Editing a minibinder against a YbjN domain-containing protein

The starting design is a helical, 90-residue minibinder that lays its third helix across the beta strands of a YbjN domain-containing protein from Polaromonas sp. All structures here are computed, and every effect on binding is an estimate that no experiment has checked.

Target sequence: MRTPSLFELITGYMDEAGRHYESDADCGLVVAQIGGEHGNWHTYVQITEDDEVRRVVIHAQLPARIPAGTRLKVAELLTRINYELIVGNFELGLEDGDVLFKTALDLADGHLTKAMFERMYLLNCQVMNQHYGRIWSVAFGEAVAPGMDVATHRLDGTFLQ

Starting binder: SKYKKLSKEEEKEVLKKAKDALIRKDFDETERYIEILENAVIASIEDGEDDVEIAELRVIILIYLLILARRNAEGRERKRNYIDILISKS

The predicted pose of the binder on its target:
Amino acid sequence: MRTPSLFELITGYMDEAGRHYESDADCGLVVAQIGGEHGNWHTYVQITEDDEVRRVVIHAQLPARIPAGTRLKVAELLTRINYELIVGNFELGLEDGDVLFKTALDLADGHLTKAMFERMYLLNCQVMNQHYGRIWSVAFGEAVAPGMDVATHRLDGTFLQ
Amino acid sequence: SKYKKLSKEEEKEVLKKAKDALIRKDFDETERYIEILENAVIASIEDGEDDVEIAELRVIILIYLLILARRNAEGRERKRNYIDILISKS
């Protein structure tokens, strides 16, 4: 391990920040539960490093699928949000209602610094936290996610304020 | 109880099968193994086992990976169908 892999770099950066997370080296995946202002979600750091690709993708996943009846309203909202974002974008699966917020970096031959990773991770958490309540309200007609029990299964992710 | 418990060794075997099916893009098989793992987690909770958090997380990870794998396959399938249509118009 003279040159750390991307997986080792990222788990090291997570450890240095004192974050609670789980990881799966075979899948190249780091998962954290984030406690937000209006509800909790899981954030996935997907790490790909082979002969052709060196890539990091961070997904914050809304913990419920958008009902078919409100998907177009949510699509309009997400389109308006995305147009104002400089980095990252929301994704909506029109067929399954899955909502993700993505920040991503293709490193090519570059080195992933701690500052680079921290900015993509924290921005991802901040934007999902900022828009979570509005997305939920448009999708379900509720101001906050009902019945989410954060305290029982909390992975200590970053709280954004 | 409707839910079948798994030993630690059985859990590892089913987890490996789920990952292998996902790599082969056999999404129906992947879902079946995920259901087996989900049922095992529920059975462990019903038995009052305290240490189920890692097993739950592994199921969540597999579901996330399945969602992404299906999206990639659907995108590639739509792209292929469009190319096939263009070719067939000649």

Along helix 3, binder Leu57, Ile60, Ile61, Tyr64, Leu65 and Leu68 cover a patch that includes target Cys27, Leu29, Val31, Tyr44 and His59. Salt bridges join binder Lys19 to target Asp24, and binder Arg71 to target Glu91 and Asp98. Each mutant is made from, and compared with, the best binder so far, called the template.

1. What do Lys16Glu, Glu56Lys and Lys79Gln do together? The old residues sit in helices 1, 3 and 4, and none keeps up a contact with the target. Result: the mutant ranks better and becomes the template. The binder shifts, and its Lys56 forms a salt bridge with target Asp149, while the other edited residues stay unengaged. That charge pair is a plausible reason, though the edits are not tested separately here.

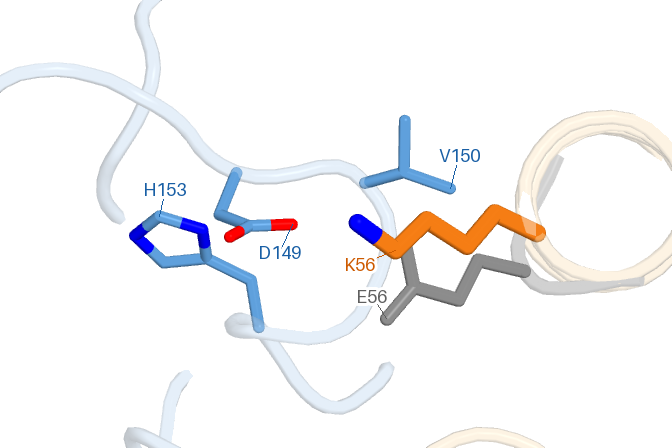
Glu56Lys, with the old side chain in gray, the new one in orange, and target Asp149, Val150 and His153 in blue. Here and below, any dashes link polar atoms that lie close in one sampled model; the text counts only contacts that most of the models share.

2. How does Leu68Met fare? This helix 3 leucine only grazes target Gln46 and His59. Result: the edit is predicted to be harmless but no improvement, so the template stays. Methionine rests against His59, while binder Ile61 slips off target Asp24 and Cys27. The gain and the loss may cancel.

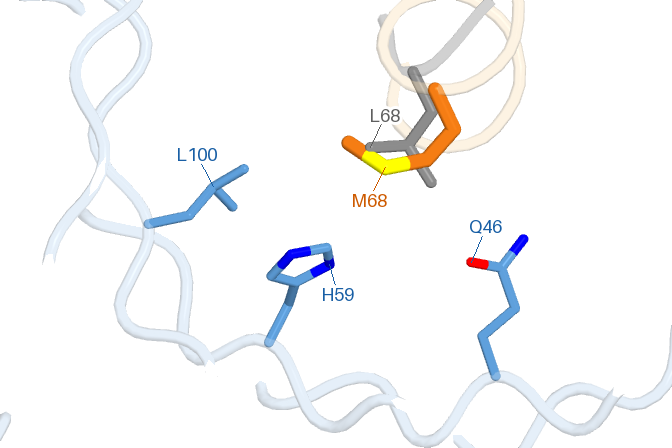
Leu68Met beside target Gln46, His59 and Leu100.

3. What about Ile67Thr, Arg71Glu and Ile85Tyr? In helix 3, Ile67 brushes target Gln61, Arg65, Asp96 and Asp98, and Arg71 pairs with target Glu91 and Asp98. Ile85, in helix 4, has no lasting partner. Result: the mutant ranks far worse and cannot be placed reliably on the target. A glutamate facing acidic residues would probably be repelled, but the other edits may share the blame.

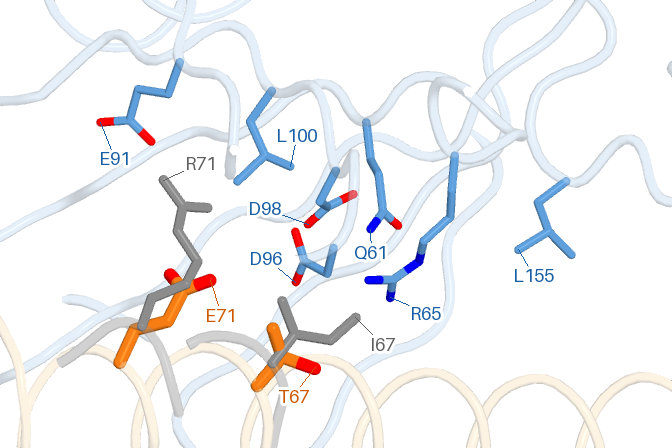
Arg71Glu and Ile67Thr with target Arg65, Glu91, Asp96 and Asp98.

4. What happens with Leu65Phe? The leucine, in helix 3, lies against target Cys27. Result: the edit is predicted to be helpful and is carried forward. Phenylalanine reaches both Cys27 and Leu29 of the target, suggesting that its ring covers this nonpolar patch more fully. The binder also moves to engage helix 2: its Glu31 forms a salt bridge with target Arg65, and its Glu38 and Asn39 hydrogen-bond to target Arg154.

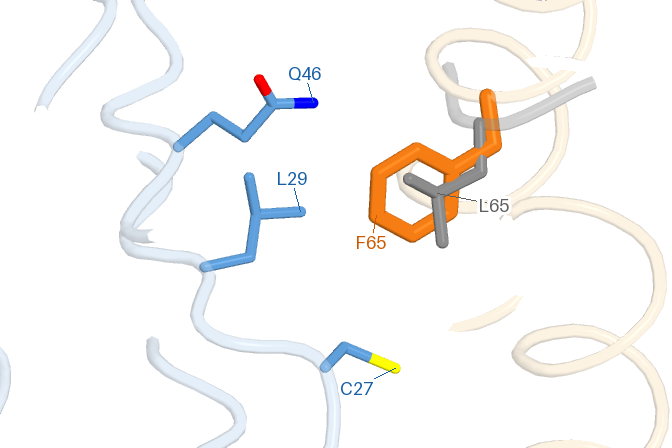
Leu65Phe with target Cys27, Leu29 and Gln46.

5. What does Val41Leu change? This helix 2 valine sits against target Leu155. Result: the mutant ranks far worse, with no dependable binding arrangement. Valine may already fill the space, leaving no room for a longer side chain.

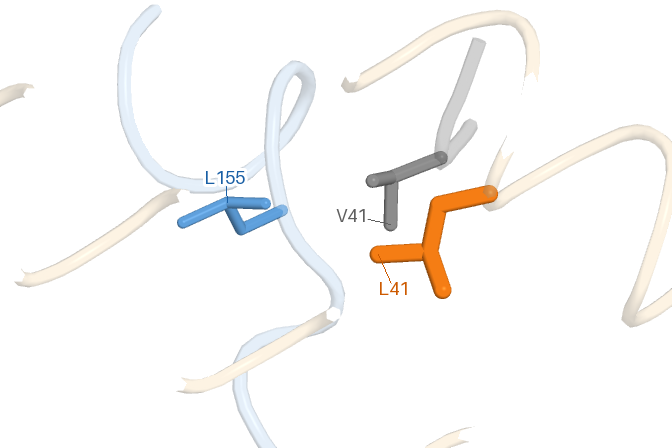
Val41Leu next to target Leu155.

6. What follows from Lys56Glu, a return to the starting residue? In the current template, the lysine leans on target Phe159. Result: the reversal is predicted to be very harmful, and the binder's placement becomes uncertain. This supports a role for Lys56 in mutant 1, perhaps through its positive charge, its long nonpolar stem, or both.

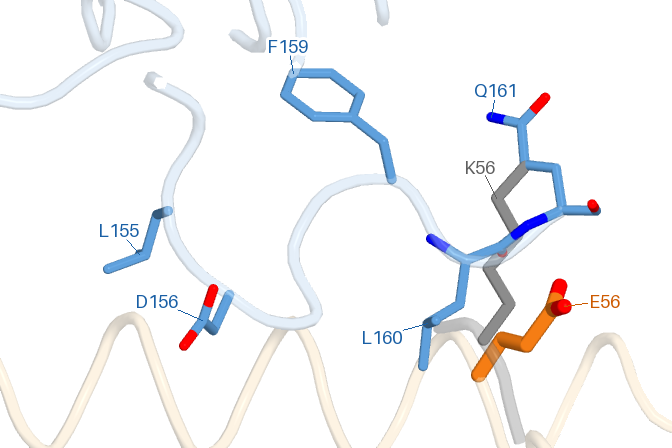
Lys56Glu near target Leu155, Asp156 and Phe159.

7. How does helix 2 respond to Ile42Pro? The isoleucine presses against target Arg154. Result: this mutant ranks far below the template. Proline finds no steady partner, and binder Glu38 and Asn39 lose their hydrogen bonds to Arg154. Lacking a backbone NH, proline probably distorts the helix that presents them.

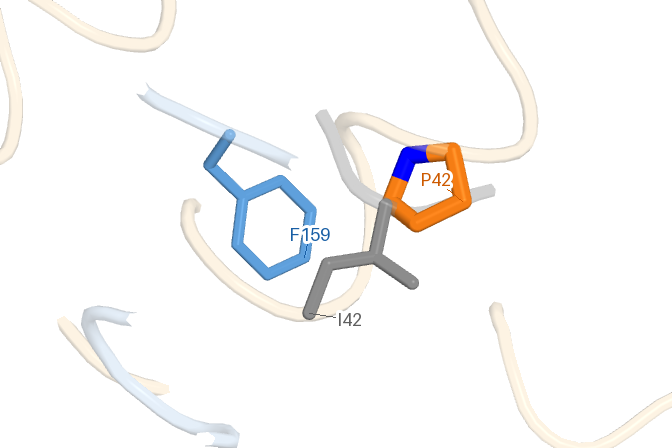
Ile42Pro with target Phe159, the old binder overlaid on the new arrangement.

8. What comes of combining Tyr64Phe, Leu68Val and Arg78Phe? Tyr64 nestles among target Leu29, Tyr44 and His59 and hydrogen-bonds to the histidine. Leu68 skims target Gln46 and His59, and Arg78, in helix 4, lies near the similarly charged target Arg55. Result: the combination ranks far worse and yields no convincing complex. Losing the tyrosine hydroxyl could contribute, but its effect cannot be separated from the others.

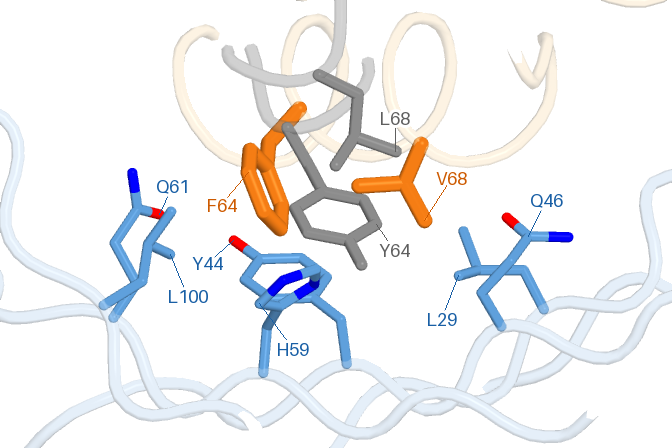
Tyr64Phe and Leu68Val among target Leu29, Tyr44, Gln46 and His59.

9. Where does Leu86Phe rank? Near the end of helix 4, Leu86 makes only glancing contact with target Cys27. Result: it ranks far worse, without a trustworthy placement. So faint a contact does not explain the drop.

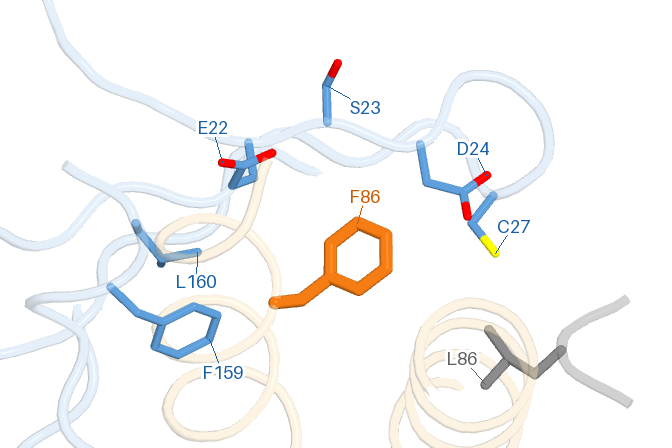
Leu86Phe overlaid on the template's arrangement, with target Glu22, Asp24, Cys27 and Phe159.

10. What does the charge reversal Glu74Arg do? This helix 4 glutamate just reaches target Arg55. Result: the edit is predicted to be strongly harmful. The new arginine holds no target contact, and helix 2 lets go of target Arg154, although binder Tyr64 gains a hydrogen bond to target Gln46. Repulsion from Arg55 is a possible cause.

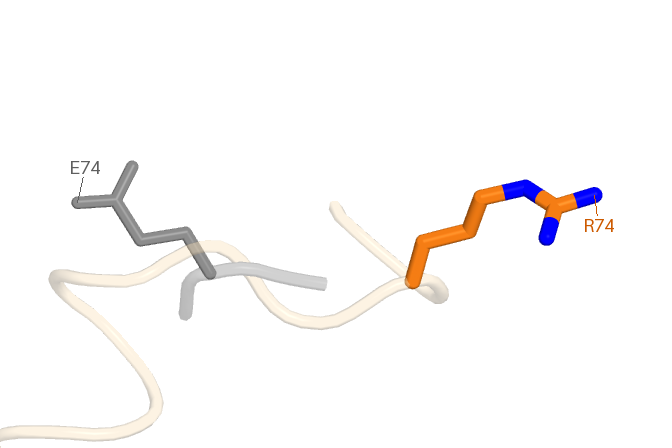
Glu74Arg, the old binder overlaid on the new arrangement, with no target residue near enough to draw.

11. How does Leu68Ile compare? The leucine still lightly touches target Gln46 and His59. Result: the mutant ranks far worse, and no clear binding mode emerges. Unlike leucine and methionine, isoleucine branches right beside the backbone, which may fit this helical site poorly.

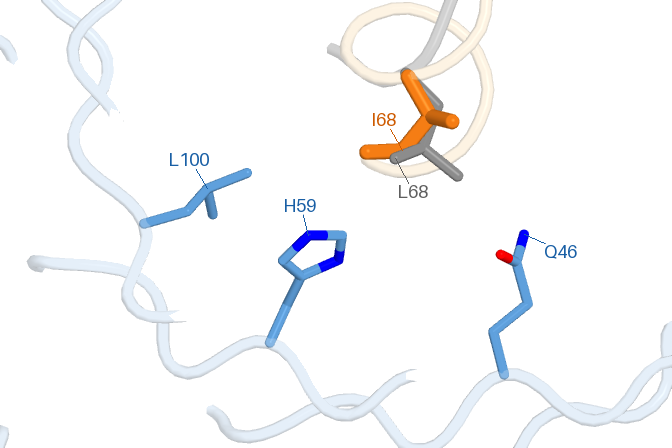
Leu68Ile beside target Gln46, His59 and Leu100.

12. What is the effect of Leu86Trp? The old side chain is just within reach of target Cys27. Result: tryptophan is predicted to be very harmful, leaving the complex ill-defined. Since phenylalanine behaves likewise, bulky rings here may upset the binder's own packing.

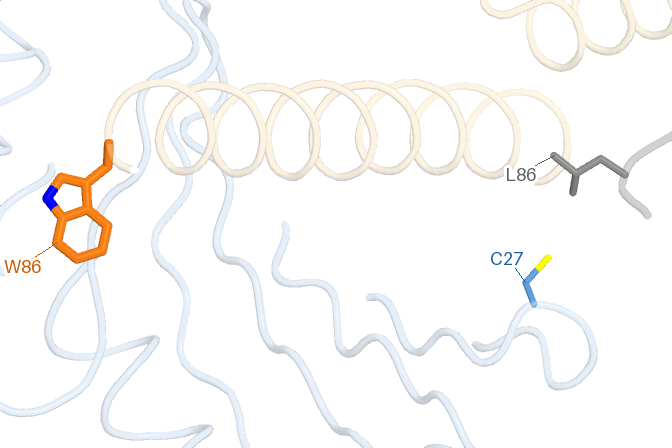
Leu86Trp overlaid on the template's arrangement, with target Cys27.

13. What if Leu68Lys adds a charge to helix 3? Leucine's contact with target Gln46 and His59 is slight. Result: the mutant ranks far worse and has no settled position. Methionine is similarly flexible and tolerated, so the cost may lie in partly burying a charge.

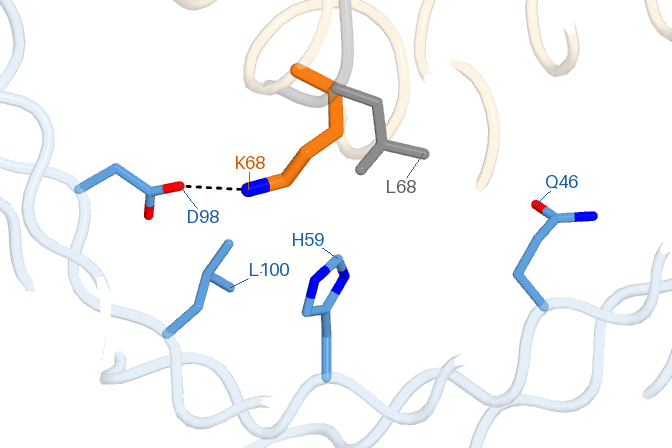
Leu68Lys with target Gln46, His59, Asp98 and Leu100.

14. How do Ile60Leu, Arg70Met and Leu86Met fare together? In helix 3, Ile60 contacts target Tyr44 and Phe159, and Arg70 forms a salt bridge with target Asp96 close to target Arg65. Leu86 grazes target Cys27. Result: the set ranks far worse. The binder shifts, with Leu60 meeting target His42 instead, Met70 touching Asp96 without a charge pair, and Met86 disengaged. Any of these changes could be responsible.

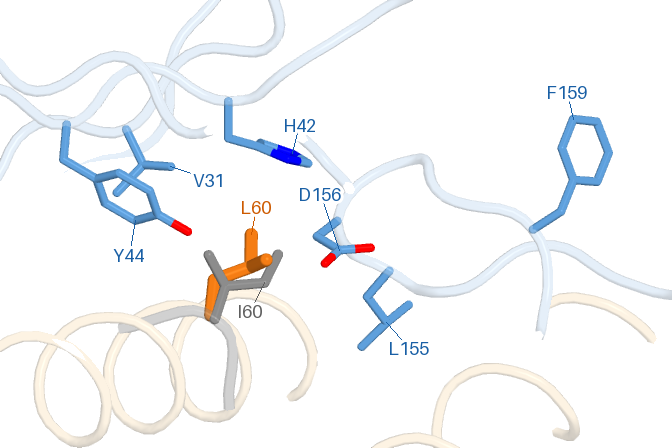
Ile60Leu among target Val31, His42, Tyr44 and Phe159.

15. What does Arg78Asn bring? The arginine sits near another positive charge, target Arg55. Result: the edit is predicted to be very harmful, and the binder cannot be positioned with confidence. Easing repulsion might have helped, so arginine's reach or its greater comfort in a helix may matter more.

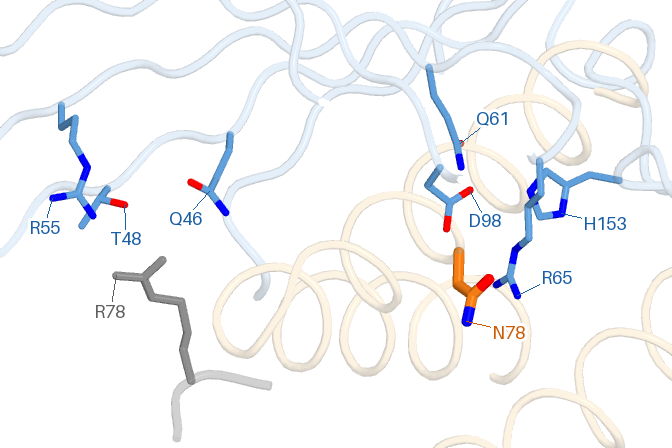
Arg78Asn overlaid on the template's arrangement, with target Gln46, Thr48 and Arg55.

16. How does Ile63Lys turn out? This helix 3 isoleucine rests on target His153. Result: the mutant ranks far better and becomes the template. Lysine hydrogen-bonds to the backbone of target Thr152, and its long reach and polar tip probably suit that loop. Binder Tyr64 gains a hydrogen bond to target Gln46, as does binder Arg78 to the backbone of target Cys27. Some contacts lapse, including that of binder Lys56 with target Phe159.

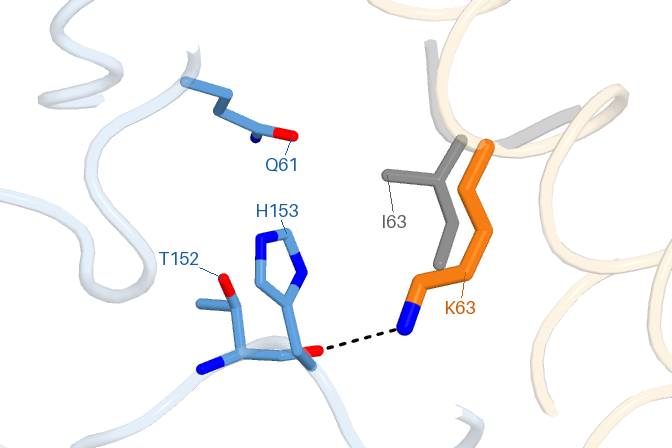
Ile63Lys with target Gln61, Thr152 and His153.

17. What about Glu38Met, Tyr64Met and Leu68Trp? Glu38 lies against target Arg154 and Leu155, forming a salt bridge with the arginine. Tyr64 contacts target Leu29 and Tyr44 and hydrogen-bonds to target Gln46 and His59, which Leu68 brushes. Result: the mutant ranks far worse. Met38 disengages, Met64 keeps some packing without the hydrogen bonds, and Trp68 meets Gln46. Helix 2 loses further contacts with Arg154 and Leu155, so the damage may have several sources.

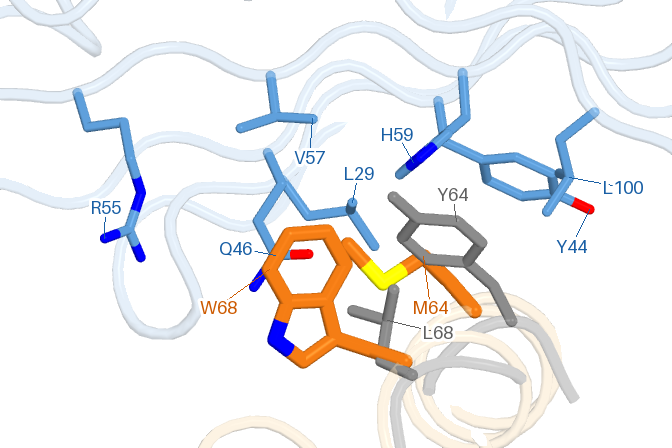
Tyr64Met and Leu68Trp among target Leu29, Tyr44, Gln46 and His59.

18. What does Tyr64Gln do alone? The tyrosine sits against target Leu29, Tyr44 and His59, with hydrogen bonds to Gln46 and His59. Result: the edit is predicted to be strongly harmful, with no reliable complex. Glutamine can form hydrogen bonds but presumably cannot replace the ring's broad surface.

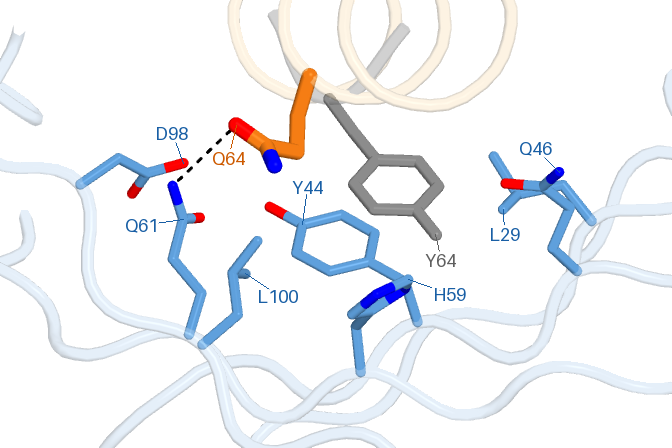
Tyr64Gln with target Leu29, Tyr44, Gln46 and His59.

The best design overall is mutant 16, which carries Lys16Glu, Glu56Lys, Ile63Lys, Leu65Phe and Lys79Gln. It ranks far better than the start, and its interface is predicted with confidence.

Final binder: SKYKKLSKEEEKEVLEKAKDALIRKDFDETERYIEILENAVIASIEDGEDDVEIAKLRVIILKYFLILARRNAEGRERQRNYIDILISKS

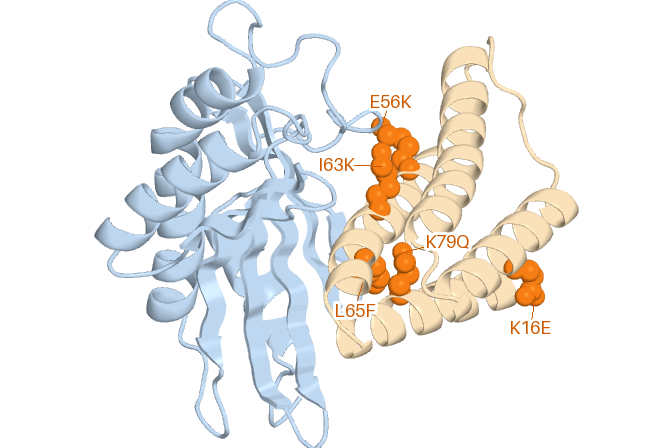
The final complex, with the target pale blue, the binder pale orange, and side chains that differ from the start as orange spheres.

For this target, the predictions favor a nonpolar face on binder helix 3: aliphatic residues at 57, 60 and 61, a tyrosine at 64 that both packs and hydrogen-bonds, and phenylalanine at 65 over target Cys27 and Leu29. They also favor holding the target's C-terminal loop. Binder Lys63 and Lys56 hydrogen-bond to target Thr152 and Thr158, while binder Glu38, Asn39, Val41 and Ile42 gather around target Arg154 and Leu155. At the rim, binder Glu31, Arg71 and Glu74 pair with target Arg65, Glu91 and Arg55, respectively, and binder Arg78 supplies hydrogen bonds.

The predictions argue against leucine at binder position 41, proline at 42, glutamate at 56, glutamine at 64, arginine at 74 and asparagine at 78. Even light contacts call for care: the models prefer leucine or methionine to isoleucine or lysine at 68, and leucine to a bulky ring at 86.